The starting design was a 112-residue nanobody (VHH) directed at a STAS domain-containing protein from Sulfitobacter.

Target sequence: MTCKIMLSDRLHSGKADDLIRLLAQKSGQDITIDGLKVLSVGARAAEILLRFQRFCLSSGHVFQIEASPDFVDDLRLMGMAEALLGGEQPL

Starting nanobody: EVQLVESGGGLVQAGGSLRLSCVASGITIDGDFMAWYRQPPGNERDWVATIIEGVPGYADSVKGRFTVSRDNAKNTLYLQMNSLEPEDTATYYCWDVDENIWGQGTLVTVSS

A model of the two together, with the target as the first chain:
């Protein structure tokens, strides 16, 4: 079963804590992250997504992020774009 | 050597309780992304519970009956299982997701 999770437009500080709470409840299934509305993402939120990706992939589940251009840009600035998005993201 | 060792499984009647322990050695699990999975006989391994930064998550089938917790002083992850049902019969596995290490499992059998 695939679960789709909608991200907030700004993923910093307190929104990162909200993300942990949401993702903790969605463990053990295929995940698609809808990040198309994201305008900015902080390092903590990006790290949470990376840890959860490892969880999904290591447990035999799919983890995908649909990322906006701004989301991709922020991840690239943090050096996380290839790891989190699979290295095939343009720009 | 890094290991996770589960214990506390056994035979219990429906409605009973068990507490599973997962003792880590070679690493400190404080702050780690930890999970409990179970494999019922003849079935795939299913997610049971997650704990990340003190925030627990539970599969719908166990919510309200199972509680995950961590004792950092003992480097141990716990799963408290109450109101056990025959459908809870499985081998239970502890997983440190950050380190990608699984324990060997502990068998829980719930009889009617």
């Amino acid at each position: 079963m695939t679960c789709k999770i909608m991200l907030s437009d700004r993923l910093h500080s307190g929104k990162a804590d909200d993300l942990i709470r949401l993702l903790a409840q969605k463990s053990g299934q295929d995940i698609t992250i809808d990040g198309l509305k994201v305008l900015s993402v902080g390092a903590r939120a990006a790290e949470i997504l990376l840890r959860f990706q490892r969880f999904c992939l290591s447990s035999g589940h799919v983890f995908q992020i649909e990322a906006s251009p701004d989301f991709v840009d922020d991840l690239r600035l943090m050096g996380m774009a290839e790891a989190l998005l699979g290295g095939e993201q343009p720009l | 050597e890094v290991q996770l060792v589960e214990s506390g499984g056994g035979l219990v009647q429906a409605g009973g309780s068990l507490r599973l322990s997962c003792v880590a050695s070679g690493i400190t699990i404080d702050g780690d992304f930890m999970a409990w999975y179970r494999q019922p006989p003849g079935n795939e391994r299913d997610w049971v519970a997650t704990i990340i930064e003190g925030v627990p998550g539970y599969a719908d089938s166990v919510k309200g009956r199972f509680t995950v917790s961590r004792d950092n002083a003992k480097n141990t992850l716990y799963l408290q299982m109450n109101s056990l049902e025959p459908e809870d019969t499985a081998t239970y596995y502890c997983w440190d997701v950050d380190e990608n290490i699984w324990g060997q499992g502990t068998l829980v059998t719930v009889s009617s």

All structures and outcomes were computed rather than measured, so every effect on binding is a prediction. Numbering is sequential along each chain and follows no antibody scheme.

In CDR1, the binder's Phe33 lay against target Arg51, Phe52 and Phe55, and the Gly31 backbone hydrogen-bonded to Arg51. In CDR2, Ile52 met target Arg51, Glu53 formed salt bridges with Arg44 and Arg51, and Val55 rested on Ile20 and Arg21. Binder Thr50 and the Pro56 backbone hydrogen-bonded to target Ser27 and Gln25, respectively. In CDR3, Trp95 and Val97 touched target Phe55, and Asp98 paired with Arg51. From the framework, Tyr37 reached target Phe55 and Trp47 lay against Gln25, Ser27 and Gly28.

## Design 1: position 33

Arginine in place of the binder's Phe33 was predicted to weaken affinity greatly. The ring had lain against target Arg51, Phe52 and Phe55, whereas the variant could not be placed reliably. Losing aromatic contact while bringing positive charge near Arg51 was a plausible cause.

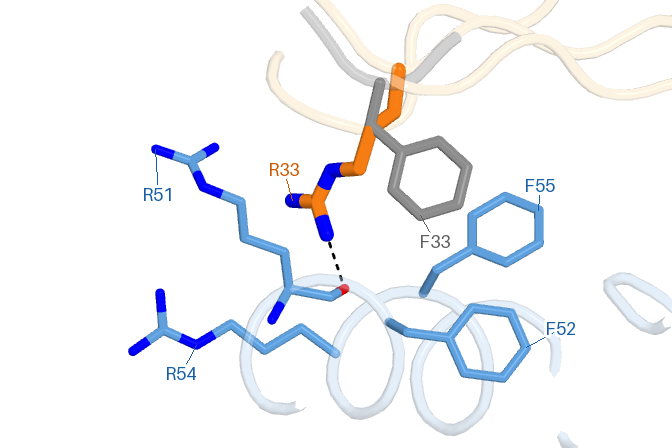
Arginine in place of Phe33 with target Arg51, Phe52, Arg54 and Phe55, showing the old side chain in gray, the new in orange and target residues in blue. Only one of the repeated predictions is pictured each time, with dashes for its possible hydrogen bonds; the text counts only contacts that most of the models share.

## Design 2: positions 57 and 98

The variant with phenylalanine in place of Gly57 and glutamate in place of Asp98 seemed, in the models, to bind far less strongly than the incumbent. Gly57 had grazed target Ala24 and Gln25, and Asp98 had paired with Arg51. No dependable binding geometry emerged. The bulky ring may have lacked room, but this design could not separate the substitutions.

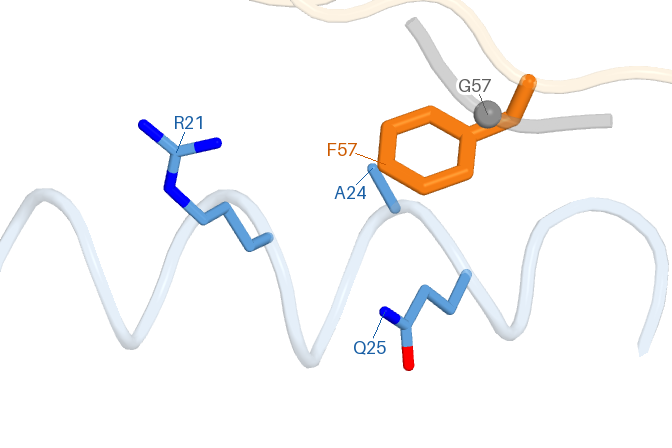
Phenylalanine in place of Gly57, with target Arg21, Ala24 and Gln25.

## Design 3: position 56

Modelling isoleucine in place of Pro56 suggested better binding. Both residues made a backbone hydrogen bond to target Gln25, while binder Gly31 lost its bond to Arg51. The contacts did not explain the gain, although removing proline may have relaxed CDR2. This design became the incumbent.

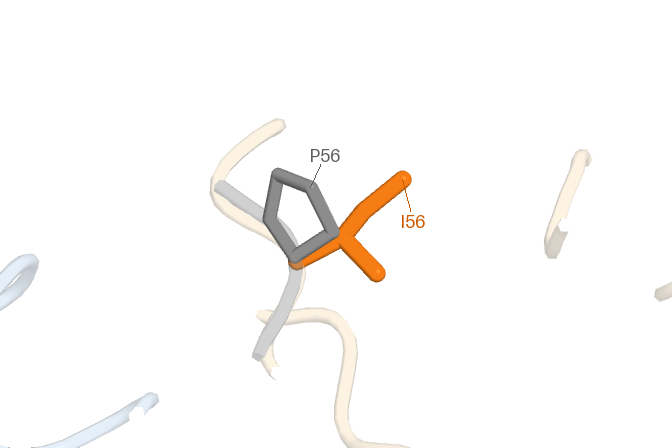
Isoleucine in place of Pro56, with no target residue close enough to draw.

## Design 4: positions 32 and 54

Swapping in asparagine in place of Asp32 and aspartate in place of Gly54 left predicted binding about equal. Binder residue 32 still only brushed target Arg51, and residue 54 still had no lasting contact, consistent with peripheral roles. Neither substitution was kept.

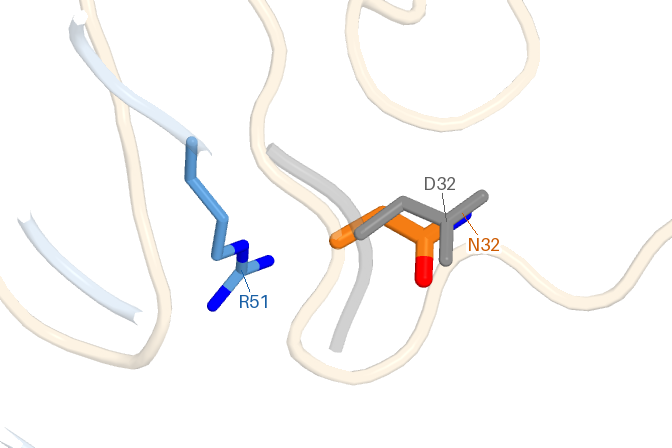
Asparagine in place of Asp32, with target Arg51.

## Design 5: position 52

With leucine in place of Ile52, the modelled grip was looser than before. In the incumbent, isoleucine touched target Arg51 and Phe52, but leucine met Ile20 instead. The two are isomers, so the position of the branch probably mattered.

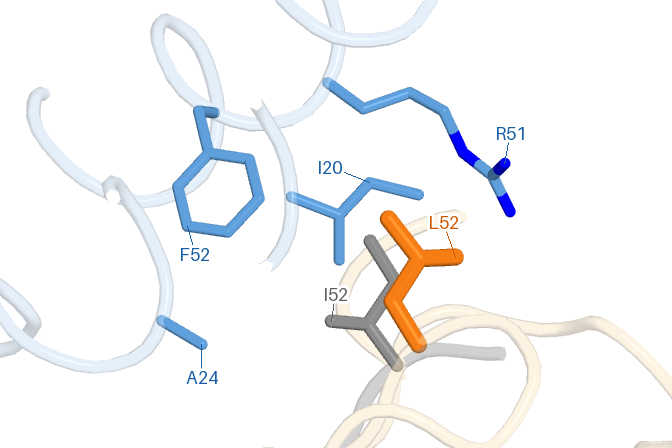
Leucine in place of Ile52, with target Ile20, Ala24, Arg51 and Phe52.

## Design 6: position 57

In terms of predicted binding, serine in place of Gly57 was neither a gain nor a loss. Glycine had scarcely reached target Ala24 and Gln25, whereas serine rested on Ala24 and hydrogen-bonded to its backbone. Binder Gly31 and Asp98 also gained backbone hydrogen bonds to target Arg51 and Arg54, respectively. The added bonds may only have repaid the cost of displacing water, and serine was not kept.

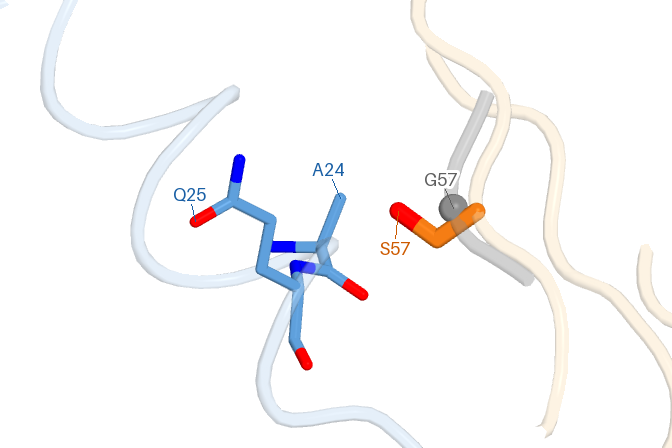
Serine in place of Gly57, with target Ala24 and Gln25.

## Design 7: position 33

Tyrosine in place of Phe33 weakened computed affinity. Its ring met the same target residues, Arg51, Phe52 and Phe55, so the contacts did not account for the decline. The added hydroxyl may have fitted poorly.

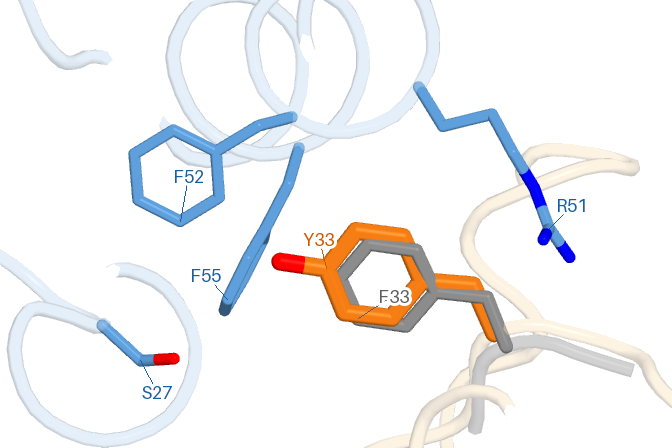
Tyrosine in place of Phe33, with target Ser27, Arg51, Phe52 and Phe55.

## Design 8: position 52

The variant with asparagine in place of Ile52 appeared, as modelled, to bind less strongly than the incumbent. A hydrogen bond to target Arg51 replaced isoleucine's close fit against Arg51 and Phe52. Binder Thr50 also traded its bond to target Ser27 for contact with Phe55. Polar bonding apparently could not make up for isoleucine's shape.

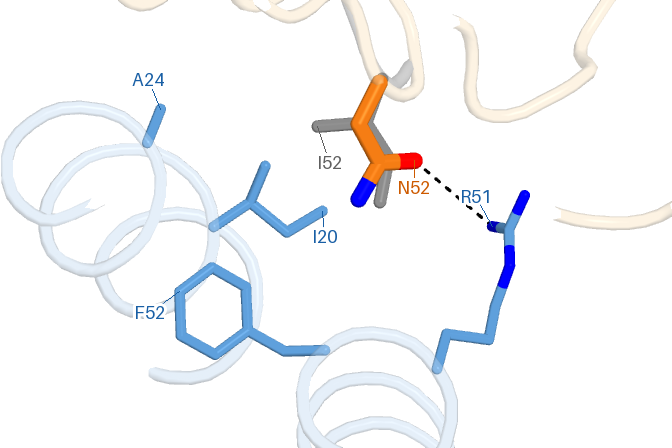
Asparagine in place of Ile52, with target Ile20, Ala24, Arg51 and Phe52.

## Design 9: positions 32 and 33

Predictions for methionine in place of Asp32 and proline in place of Phe33 suggested much poorer binding. The variant's position on the target was uncertain. Asp32 had only skimmed target Arg51, so losing the Phe33 ring from Arg51, Phe52 and Phe55 was the likelier cause, though it was not isolated.

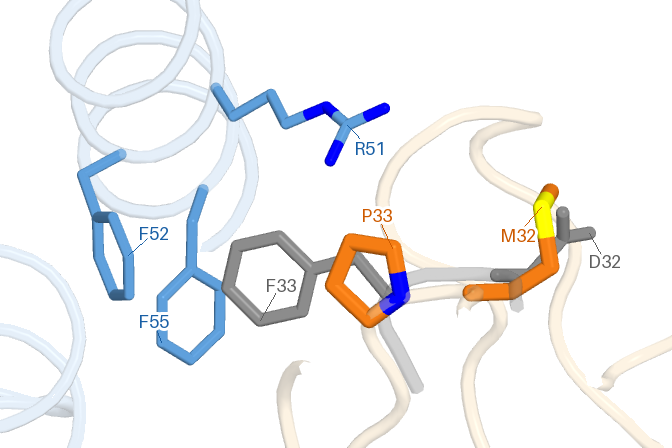
Proline in place of Phe33 and methionine in place of Asp32, with target Arg51, Phe52 and Phe55.

## Design 10: position 33

Introducing arginine in place of Phe33, now alongside Ile56, left a far weaker predicted binder. Again no trustworthy arrangement was found. Ile56 evidently could not offset removing the ring from target Arg51, Phe52 and Phe55.

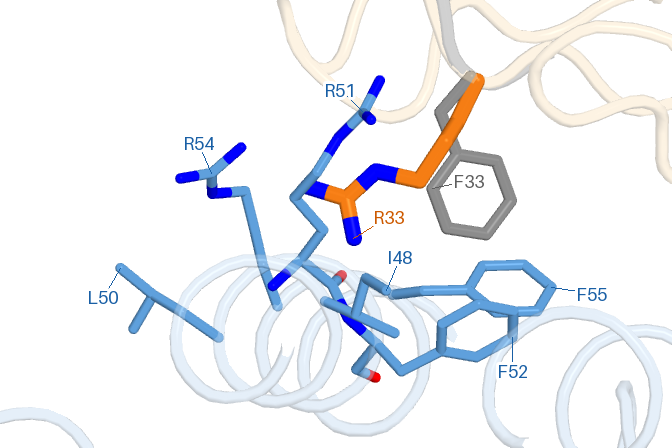
Arginine in place of Phe33, laid onto the earlier design's pose, with target Ile48, Leu50, Arg51, Phe52, Arg54 and Phe55.

## Design 11: position 98

With glutamate in place of Asp98, the computed grip was about as tight as before. The longer acid preserved the salt bridge to target Arg51 but was not adopted. This tolerance pointed to Phe57 as the problem in design 2, although that design lacked Ile56.

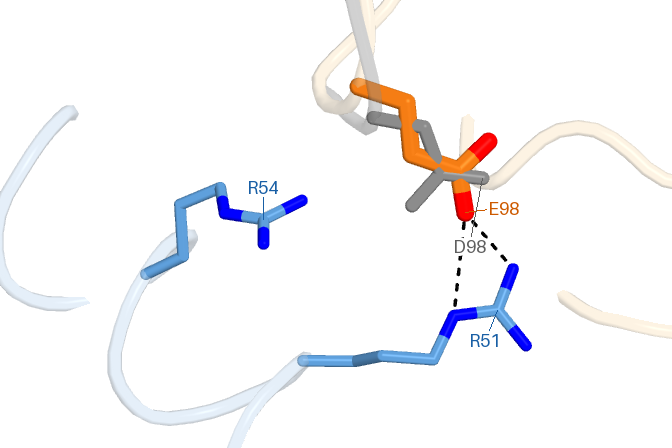
Glutamate in place of Asp98, with target Arg51 and Arg54.

## Design 12: position 31

For predicted binding, arginine in place of Gly31 was roughly level with the incumbent. Both residues made only glancing contact with target Arg51, suggesting that the new side chain stayed clear of the interface. Glycine was retained.

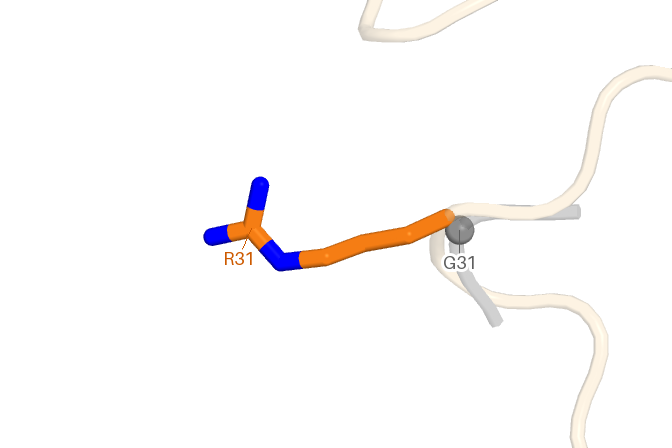
Arginine in place of Gly31, with no target residue close enough to draw.

## Design 13: positions 32 and 57

Glutamine in place of Asp32, together with alanine in place of Gly57, improved predicted affinity. Binder residue 32 remained marginal to target Arg51, while alanine settled against Ala24 and Gln25, which glycine had only grazed. The binder's Gly31 backbone regained its hydrogen bond to Arg51. A methyl group filling a small gap was a plausible explanation, but neither substitution was tested alone. Both were carried forward in the new incumbent.

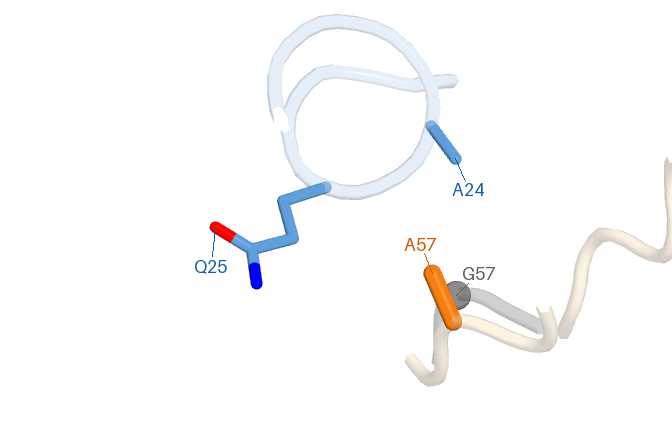
Alanine in place of Gly57, with target Ala24 and Gln25.

## Design 14: position 97

The variant with leucine in place of Val97 was expected to bind far less strongly than the incumbent. Leucine still touched target Phe55, but binder Phe33 lost contact with Phe52 and Phe55. Target Ile20 also exchanged binder Glu53 for Ile52. The larger side chain probably dislodged the Phe33 ring.

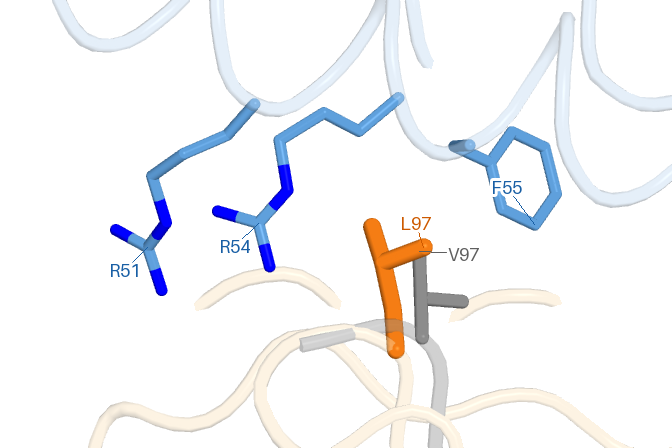
Leucine in place of Val97, with target Arg51, Arg54 and Phe55.

## Design 15: positions 31 and 33

Modelling glutamate in place of Gly31 and glutamine in place of Phe33 indicated much poorer binding. Binder residue 31 kept its backbone bond to target Arg51. Glutamine touched Phe55 but missed Arg51 and Phe52, and binder Thr50 gained contact with Phe55. The missing ring was the likelier cause, although the substitutions were not separated.

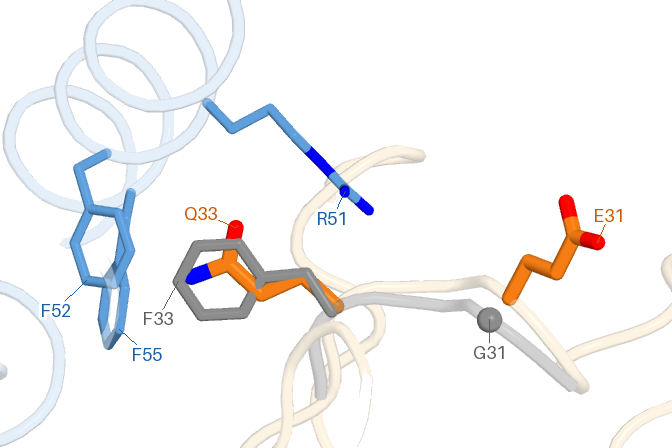
Glutamine in place of Phe33 and glutamate in place of Gly31, with target Arg51, Phe52 and Phe55.

## Design 16: positions 31 and 52

Swapping in tryptophan in place of Gly31 and glutamate in place of Ile52 gave a weaker predicted binder. Tryptophan preserved the backbone bond to target Arg51. Glutamate kept isoleucine's contact with Phe52, reached Ile20 and formed a salt bridge with Arg51, but binder Glu53 lost its own bridge to Arg51. The neighboring acids may have competed, though tryptophan could also have contributed.

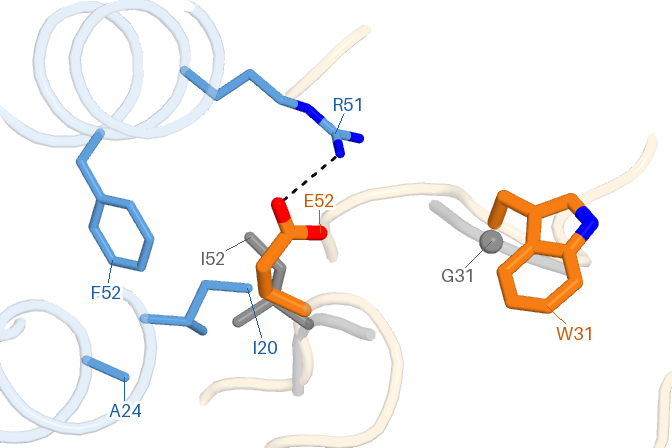
Glutamate in place of Ile52 and tryptophan in place of Gly31, with target Ile20, Ala24, Arg51 and Phe52.

## Design 17: positions 31 and 95

With aspartate in place of Gly31 and leucine in place of Trp95, the modelled grip was essentially unchanged. The backbone bond from residue 31 to target Arg51 persisted. Leucine retained tryptophan's contacts with target Phe55 and Ser58 but not Ser59. Binder Tyr37 now touched and hydrogen-bonded to Ser59, and Ala35 reached Phe55, perhaps compensating. Neither substitution was kept.

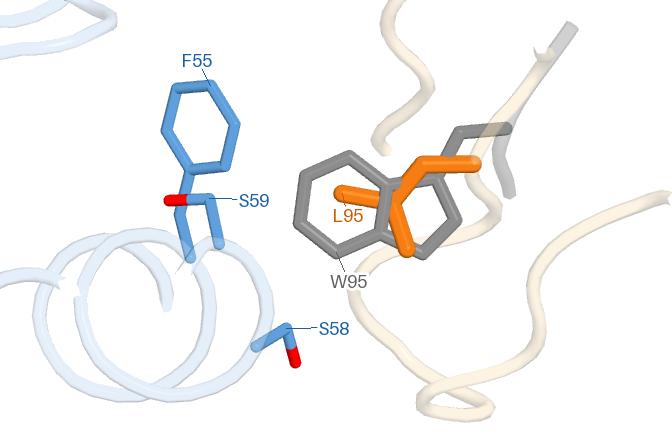
Leucine in place of Trp95, with target Phe55, Ser58 and Ser59.

## Design 18: position 98

In terms of predicted binding, glycine in place of Asp98 was a step backward. The salt bridge to target Arg51 gave way to a backbone hydrogen bond to Arg54, and binder Gly31 lost its bond to Arg51. Since glutamate had been tolerated, the negative charge probably mattered.

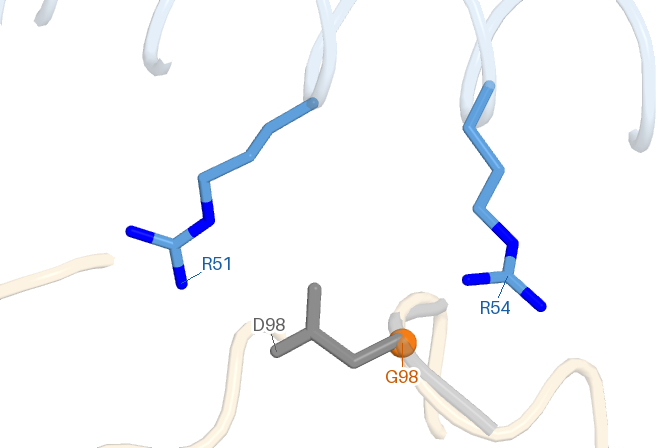
Glycine in place of Asp98, with target Arg51 and Arg54.

## The final design and the target's preferences

Design 13 was the best overall, carrying glutamine in place of Asp32, isoleucine in place of Pro56 and alanine in place of Gly57. It was predicted to bind far better than the start, with a confidently modelled interface.

Final nanobody: EVQLVESGGGLVQAGGSLRLSCVASGITIDGQFMAWYRQPPGNERDWVATIIEGVIAYADSVKGRFTVSRDNAKNTLYLQMNSLEPEDTATYYCWDVDENIWGQGTLVTVSS

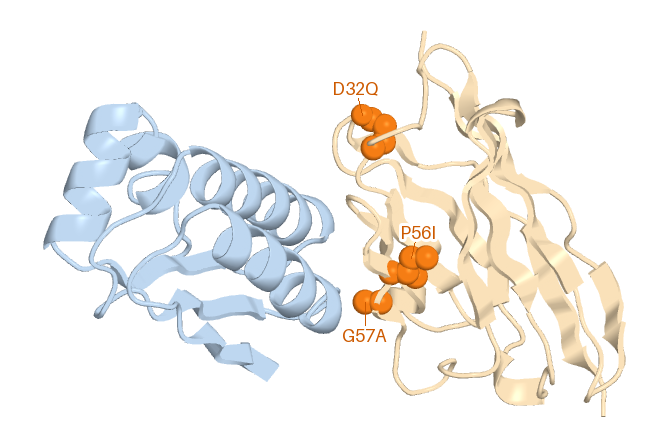
The whole final complex, with the target in pale blue, the binder in pale orange and side chains differing from the start as orange spheres.

The predictions favored a binder fitted closely around target Arg51, Phe52 and Phe55, with phenylalanine at binder position 33, isoleucine at 52 and compact valine at 97. They also favored acids facing the target's arginines: aspartate or glutamate at 98, and probably Glu53, which was never varied. Isoleucine was preferred to proline at 56, and a small residue suited 57, where alanine accompanied Gln32 in an improved design. Positions 31, 32, 54 and 95 appeared more permissive, mostly on the evidence of paired substitutions.

The predictions argued against replacing Phe33 or Ile52, even with close relatives, and against adding bulk at 97 or, probably, at 57. They also disfavored removing the acid at 98 or trading snug nonpolar contact for a new polar bond.